Researcher: The target is a cyanobacterial antibiotic biosynthesis monooxygenase: MNDSLLTIVARIKAKPGMEDRMRQDLLGLLATTRAESGCITFDLLKDINEPTVFVLYENWKDRAALDAHFEQPYVKQVLQAYEETLAEPIEVLSLRKIEPS

The starting design is an 89-residue minibinder: MDYERVERIFEEVMREADPGAARRLRRELRAAFRQARKLRSSEEEVFILVLILLLKFPEILGRFQEKYGVSINELVEFFVHEFKNHPGR

The predicted pose of the binder on its target:
Amino acid sequence: MNDSLLTIVARIKAKPGMEDRMRQDLLGLLATTRAESGCITFDLLKDINEPTVFVLYENWKDRAALDAHFEQPYVKQVLQAYEETLAEPIEVLSLRKIEPS
Amino acid sequence: MDYERVERIFEEVMREADPGAARRLRRELRAAFRQARKLRSSEEEVFILVLILLLKFPEILGRFQEKYGVSINELVEFFVHEFKNHPGR
């Protein structure tokens, strides 16, 4: 069964003028996050129409993998930078992929 | 978990903290709850949202852990409980 995979979509809005800093911070997560044993997918996307808006599209083996991700120092550093860069609370969707039966 | 105990500890830590940081944390918690209600967020989504928010305040979080023995997970679960049981807040 494939129902253990955890999908996260996180919408992250930067303060006006902080777009490049947010982009650099989020880009800095990609290689290290993708190297985590529980990470299946970790993609950074930019909203085509809203220059302040970024999206992280993520797939994790399970919830424990996501919890381990938040323990990483490089993640904590980016989250702390949100005090200067984040315009509003992150929008989070936790999802399961639907498969044909 | 003893949610009343964690609530009392939260209020004490907020009184002990830098007033600017305490004001920002309260403001951001209110904003996070308001957004989560608008989006009809699940408890799991609120858990992740609050965890990300609290990790922005390492000095406040450290005081919970070091002085009062309240882990970040316990604190996040307290706020998920508050979100679930106090829908107007």

Where do they meet?

Modeller: Mainly along the binder's second and third helices. These cover a hydrophobic patch formed by the target's Leu66, Phe70, Leu79, Ile90 and Val92, together with its loop around Pro89 and its strand through Ser94. Charged target residues, including Arg63, Glu83 and Glu91, line the edges. All structures here are computed, and the effects on binding are predicted from them rather than measured.

Researcher: With the starting design as the template, is binding up, down or flat after L39K?

Modeller: Far down, by prediction. The binder's Leu39 rests against the target's Glu91. Lysine could in principle pair with that acid, but this variant has no reliable bound arrangement, so the contacts don't explain the loss.

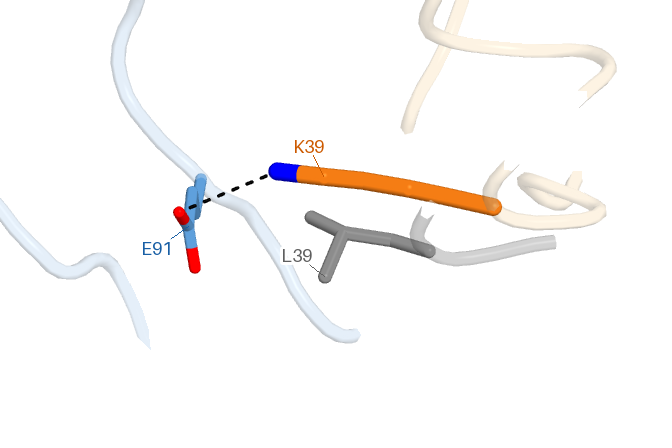
L39K is shown beside the target's Glu91, with the old side chain gray, the new one orange and the target residue blue. In every panel, a dashed line is a polar contact in that particular model; the discussion ignores those that don't recur across predictions.

Researcher: How does I52W compare with the template?

Modeller: It is predicted to underperform badly. The binder's Ile52, in helix 3, fits against the target's Phe70 and Ile90. With tryptophan the docking becomes uncertain, plausibly because the double ring is too large for that space.

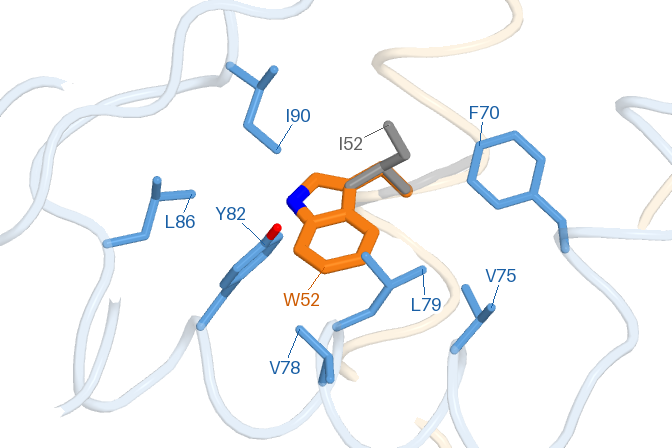
I52W is overlaid on the template's pose, among target residues including Phe70, Tyr82 and Ile90.

Researcher: Does E44P improve or worsen binding?

Modeller: It worsens predicted binding greatly. The binder's Glu44 forms a salt bridge with the target's Arg63 and lies against its Ser94. Proline removes the charge and restricts the backbone, either of which might explain why no convincing complex emerges.

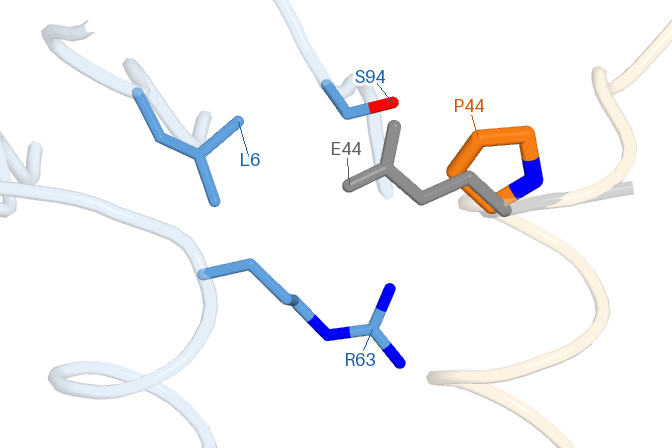
E44P is overlaid on the template's pose, near the target's Leu6, Arg63 and Ser94.

Researcher: Does K56M undermine what the template does well?

Modeller: Yes, severely, in the prediction. The binder's Lys56, at the end of helix 3, leans on the target's Tyr82. Methionine can ordinarily pack against an aromatic ring, yet this variant cannot be placed with confidence, and the cause is unclear.

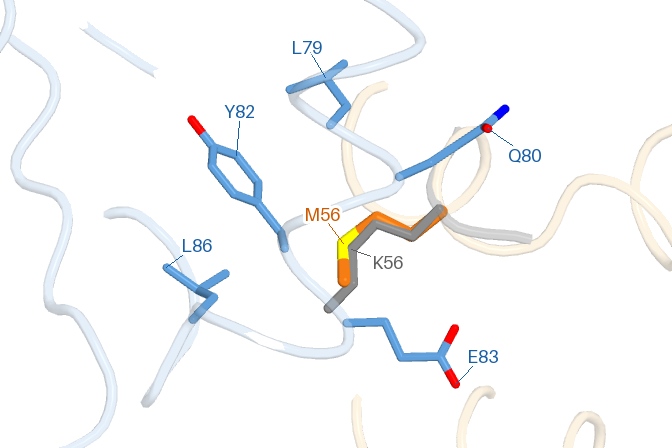
K56M is overlaid on the template's pose, near target residues including Tyr82 and Glu83.

Researcher: Up, down or flat after E28W/L51R?

Modeller: Predicted binding is far up, and this becomes the template. In binder helix 2, Glu28 has no steady partner, whereas Trp28 lies across the target's Leu86, Glu88 and Pro89. In helix 3, Arg51 keeps leucine's contact with the target's Phe70 and adds a salt bridge to its Glu71. The binder's Lys56 also gains a bridge to the target's Glu83. A broad ring seems suited to the loop, and arginine to a hydrophobic patch with an acidic rim, but this variant cannot divide the credit.

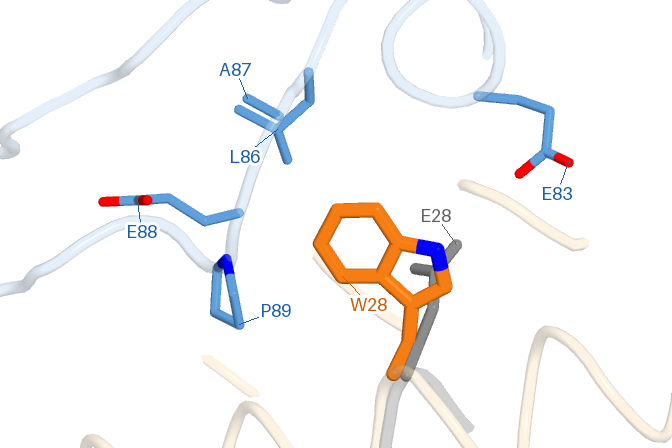
E28W is shown with the target's Glu83 and its loop from Leu86 to Pro89.

Researcher: Evaluate R24V against that new template.

Modeller: It is expected to fall far short. The binder's Arg24 packs against the target's Glu83 and pairs with its charge, while valine hardly reaches it. The bridge from the binder's Lys56 to that acid disappears too. Length and positive charge both appear useful here.

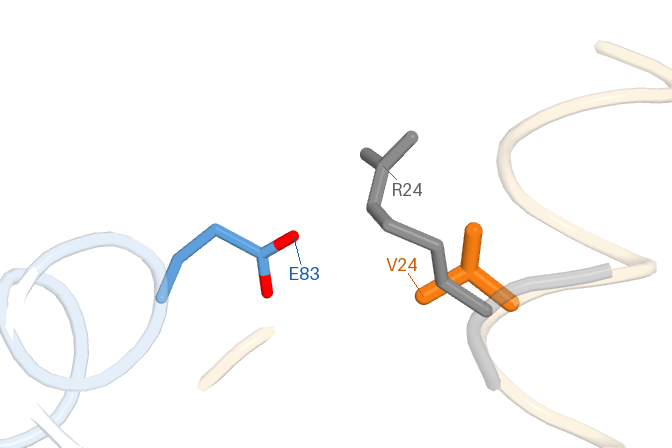
R24V is shown beside the target's Glu83.

Researcher: Can you tell me whether E45S helps or hurts?

Modeller: It hurts modelled binding. The binder's Glu45 lies along the target's Val92, Leu93 and Ser94, hydrogen bonding to the Ser94 backbone. Serine bonds to both Val92 and Ser94 but stops packing against Leu93 and Ser94. The binder's Gln35 also shifts its backbone partner from the target's Ile90 to Pro89. Added hydrogen bonds apparently don't repay the lost coverage.

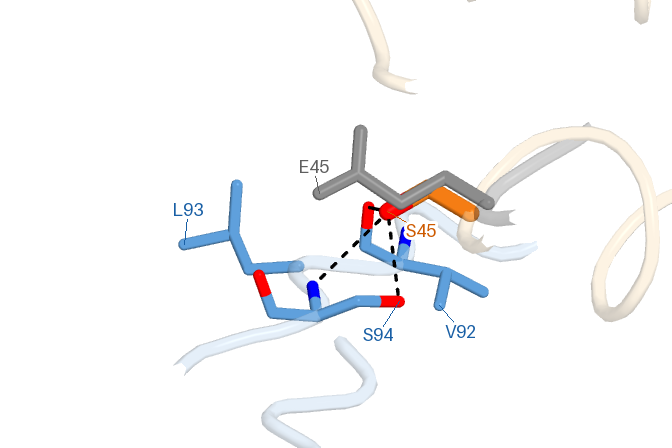
E45S is shown against the target's Val92, Leu93 and Ser94.

Researcher: Does E45W undermine the template?

Modeller: Yes, the predicted loss is large, with no dependable docking to inspect. Tryptophan is bulky and cannot accept a hydrogen bond as glutamate does, so the target's strand may need a slimmer side chain with a polar tip.

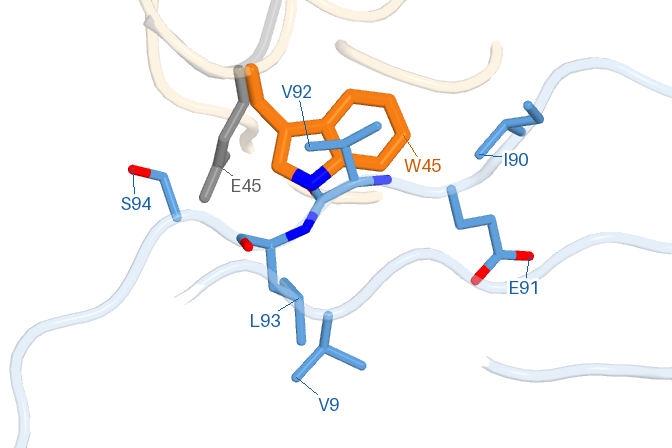
E45W is overlaid on the template's pose, near the target's Val9 and Ile90 through Ser94.

Researcher: Which way does binding go after E44I?

Modeller: Down, as computed. In this template the binder's Glu44 both bridges to the target's Arg63 and hydrogen bonds to its Ser94, and isoleucine only grazes them. The binder's Ser42 and Glu45 pick up bonds to Ser94, among other shifts, but these seem not to replace the charge pair.

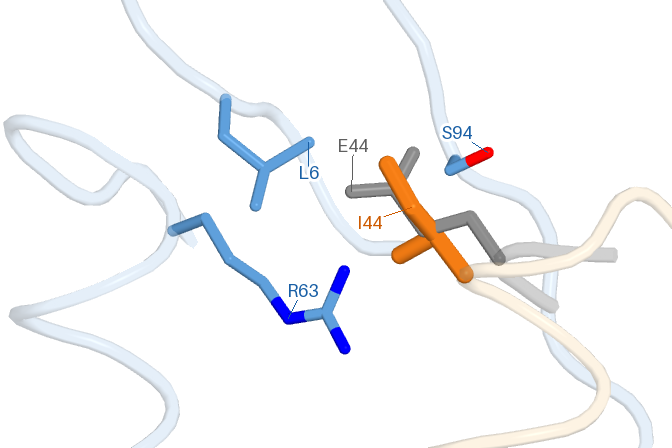
E44I is shown with the target's Leu6, Arg63 and Ser94.

Researcher: How does E45H/F47Y measure up to the template?

Modeller: It is predicted to do much worse. The template has Glu45 on the target's strand and Phe47 against the target's Arg63, whereas the variant's placement is unreliable. Losing glutamate would fit the other results at position 45, but tyrosine's share is unknown.

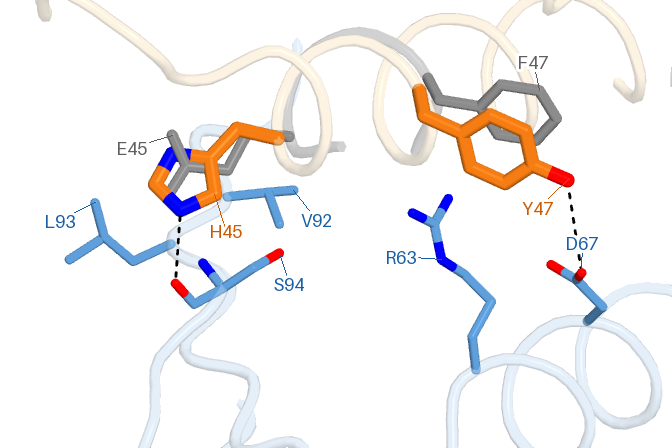
E45H/F47Y is shown with the target's Arg63, Asp67 and Val92 through Ser94.

Researcher: Is binding better or worse with K56N?

Modeller: Much worse, by prediction. The binder's Lys56 now touches the target's Tyr82 and bridges to its Glu83. The variant gives no trustworthy complex, though a short, neutral, polar side chain probably offers neither the packing nor the charge.

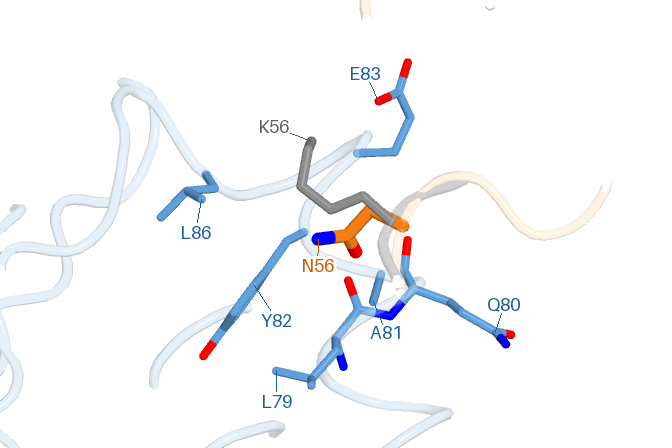
K56N is overlaid on the template's pose, near the target's Leu79 through Glu83 and Leu86.

Researcher: Does W28H undercut the template?

Modeller: Yes, expected binding drops sharply. Histidine hydrogen bonds to the target's Glu83 but gives up tryptophan's packing on Leu86, Glu88 and Pro89. Along binder helix 2, Arg24, Ala32 and Gln35 also lose packing contacts. Since the binder's Arg51 is still present, this suggests the large ring matters in its own right, perhaps by seating the helix.

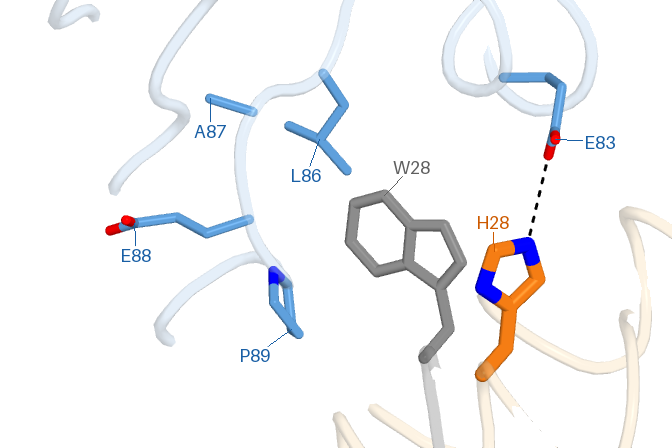
W28H is shown with the target's Glu83 and Leu86 through Pro89.

Researcher: Up, down or flat for F47A?

Modeller: Up in the prediction, so it joins the template. The binder's Phe47 presses on the target's Arg63, which alanine scarcely reaches, and the binder's Leu55 gains contact with the target's Lys76. Removing bulk may let helix 3 settle more comfortably. A side chain that touches the target isn't necessarily helping.

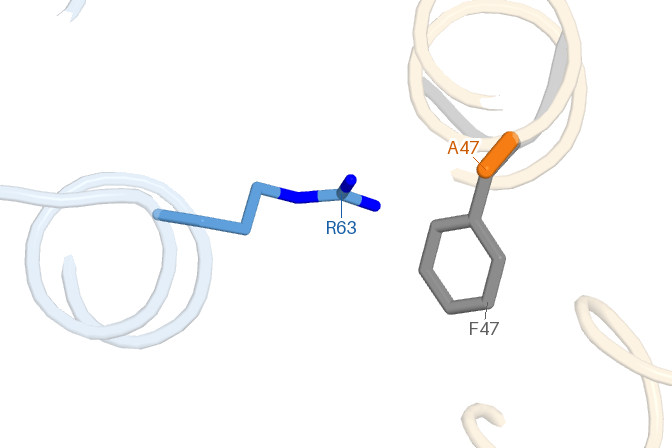
F47A is shown beside the target's Arg63.

Researcher: Evaluate Q35W against the updated template.

Modeller: It is computed to underperform by a wide margin. The binder's Gln35 contacts the target's Pro89 and Glu91 and hydrogen bonds to its Ile90 backbone. Tryptophan keeps that packing and adds the target's Glu88, but loses the bond. A well-placed amide seems worth more here than extra surface.

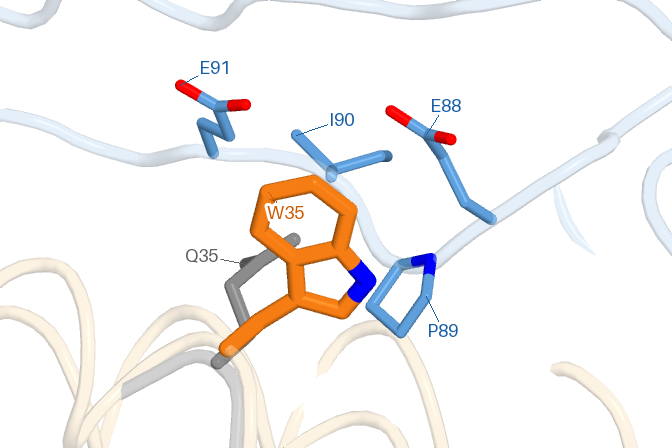
Q35W is shown with the target's Glu88, Pro89, Ile90 and Glu91.

Researcher: On this template, does K56M improve or worsen binding?

Modeller: It improves predicted binding and is carried forward. Methionine keeps the contact with the target's Tyr82 and trades the salt bridge to its Glu83 for packing. The binder's Phe57 also reaches Glu83, while its Gln35 loses contact with the target's Glu91. The same change fares very badly in the starting design, so its value depends on some part of E28W/F47A/L51R. Those changes may hold the helices where methionine can pack usefully.

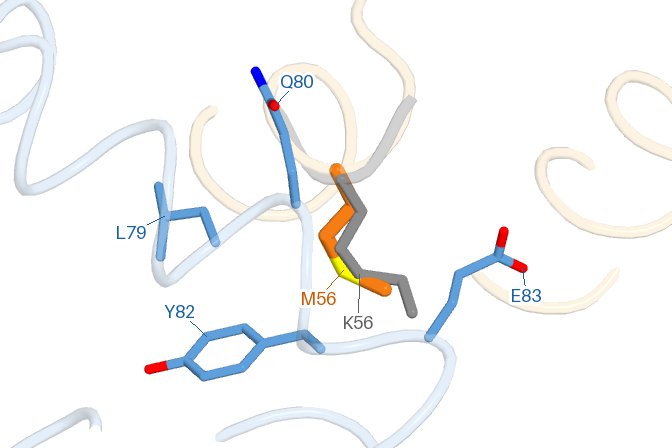
K56M is shown with the target's Leu79, Gln80, Tyr82 and Glu83.

Researcher: Does V6M undermine any of that?

Modeller: No, it is predicted to keep pace, and the template stays as it is. Position 6 is in binder helix 1, where neither valine nor methionine makes lasting contact with the target.

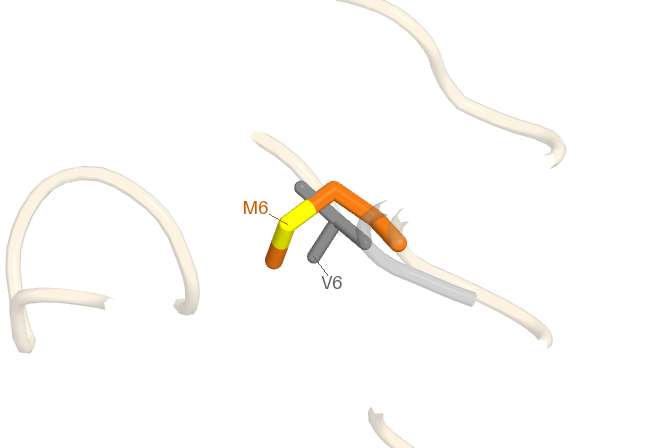
V6M is shown with no target residue close enough to draw.

Researcher: Does binding rise, fall or hold after I48M/L49F?

Modeller: It falls, as modelled. The binder's Ile48 nestles against the target's Leu66, Phe70 and Val92, and methionine exchanges Leu66 for Ile8. Binder position 49 only brushes the target with either side chain, and the binder's Glu44 loses its hydrogen bond to the target's Ser94. Branched isoleucine may fit the patch better, but neither change is isolated.

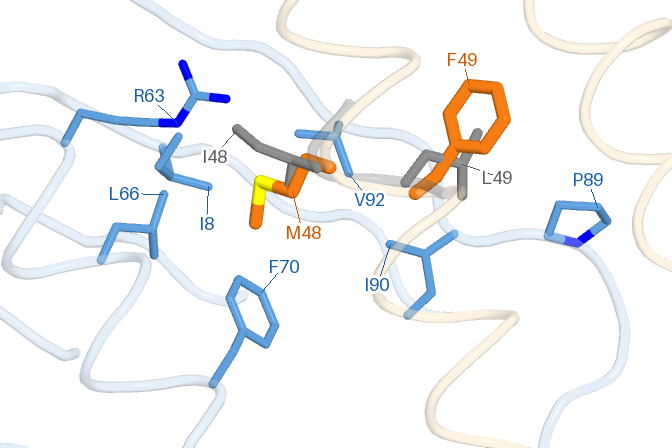
I48M/L49F is shown among target residues including Ile8, Leu66, Phe70, Ile90 and Val92.

Researcher: How does E45R/L49K fare against the template?

Modeller: It is expected to underperform. The binder's Arg45 still hydrogen bonds to the target's Ser94 but no longer packs against it. Lys49, replacing a binder leucine that makes little contact, bonds to the target's Ile90 backbone, while the binder's Gln35 switches from that backbone to Pro89's. Lysine may be displacing a useful bond, though either change could be responsible.

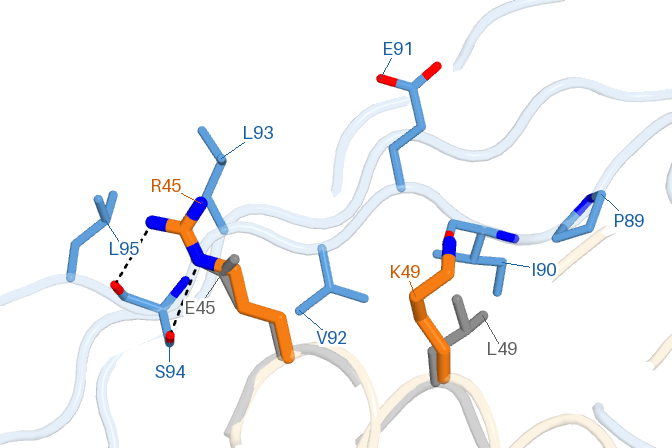
E45R/L49K is shown along the target's Pro89 through Leu95.

Researcher: Does L39K/L53V improve or worsen binding?

Modeller: Neither; the prediction looks neutral, and the template is unchanged. The binder's Lys39 replaces leucine's packing against the target's Glu91 with a salt bridge, while binder position 53 has no steady target contact either way. L39K alone is very damaging in the starting design. This interface may be more tolerant, or L53V may compensate.

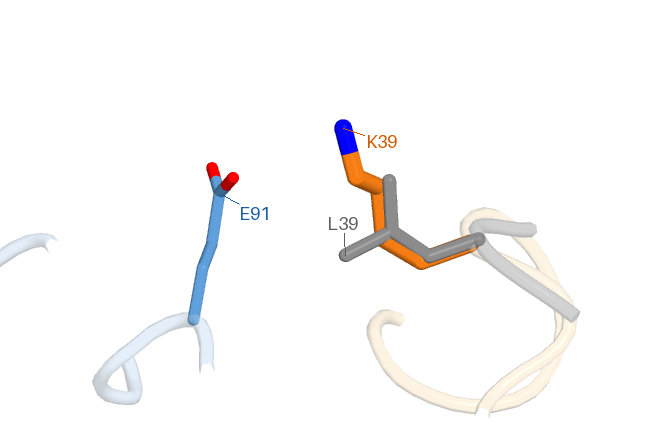
L39K is shown beside the target's Glu91.

Researcher: Which design ranks highest overall?

Modeller: The one carrying E28W/F47A/L51R/K56M. It has a confidently modelled interface and is predicted to bind far better than the start. Its sequence is: MDYERVERIFEEVMREADPGAARRLRRWLRAAFRQARKLRSSEEEVAILVRILLLMFPEILGRFQEKYGVSINELVEFFVHEFKNHPGR

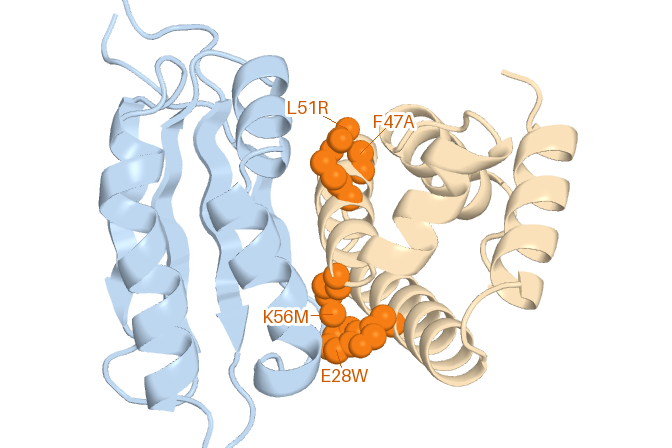
The final complex is shown with the target pale blue, the binder pale orange and the E28W/F47A/L51R/K56M side chains as orange spheres.

Researcher: What does this target want from a binder?

Modeller: The predictions favor an aliphatic center, with the binder's Ile48, Ile52 and Leu55 around the target's Phe70. On helix 2, they favor a large aromatic at 28 over the target's Pro89 loop, arginine at 24 for its Glu83, and glutamine at 35 for its Ile90 backbone. On helix 3, they favor glutamates at 44 and 45, facing the target's Arg63 and its strand through Ser94.

The binder's Arg51 combines packing with charge pairing, in the final model to the target's Asp67 rather than Glu71, although it sits near the like-charged Arg63 and its separate value is untested. Binder position 47 does better small. Position 56 suits a long side chain, with methionine preferred only alongside the other retained changes.

The predictions argue against tryptophan at binder positions 35, 45 and 52, against shortening 24, 28, 45 or 56, and against removing the acid at 44. They also caution against assuming that a result at 39 or 56 carries over from one template to another.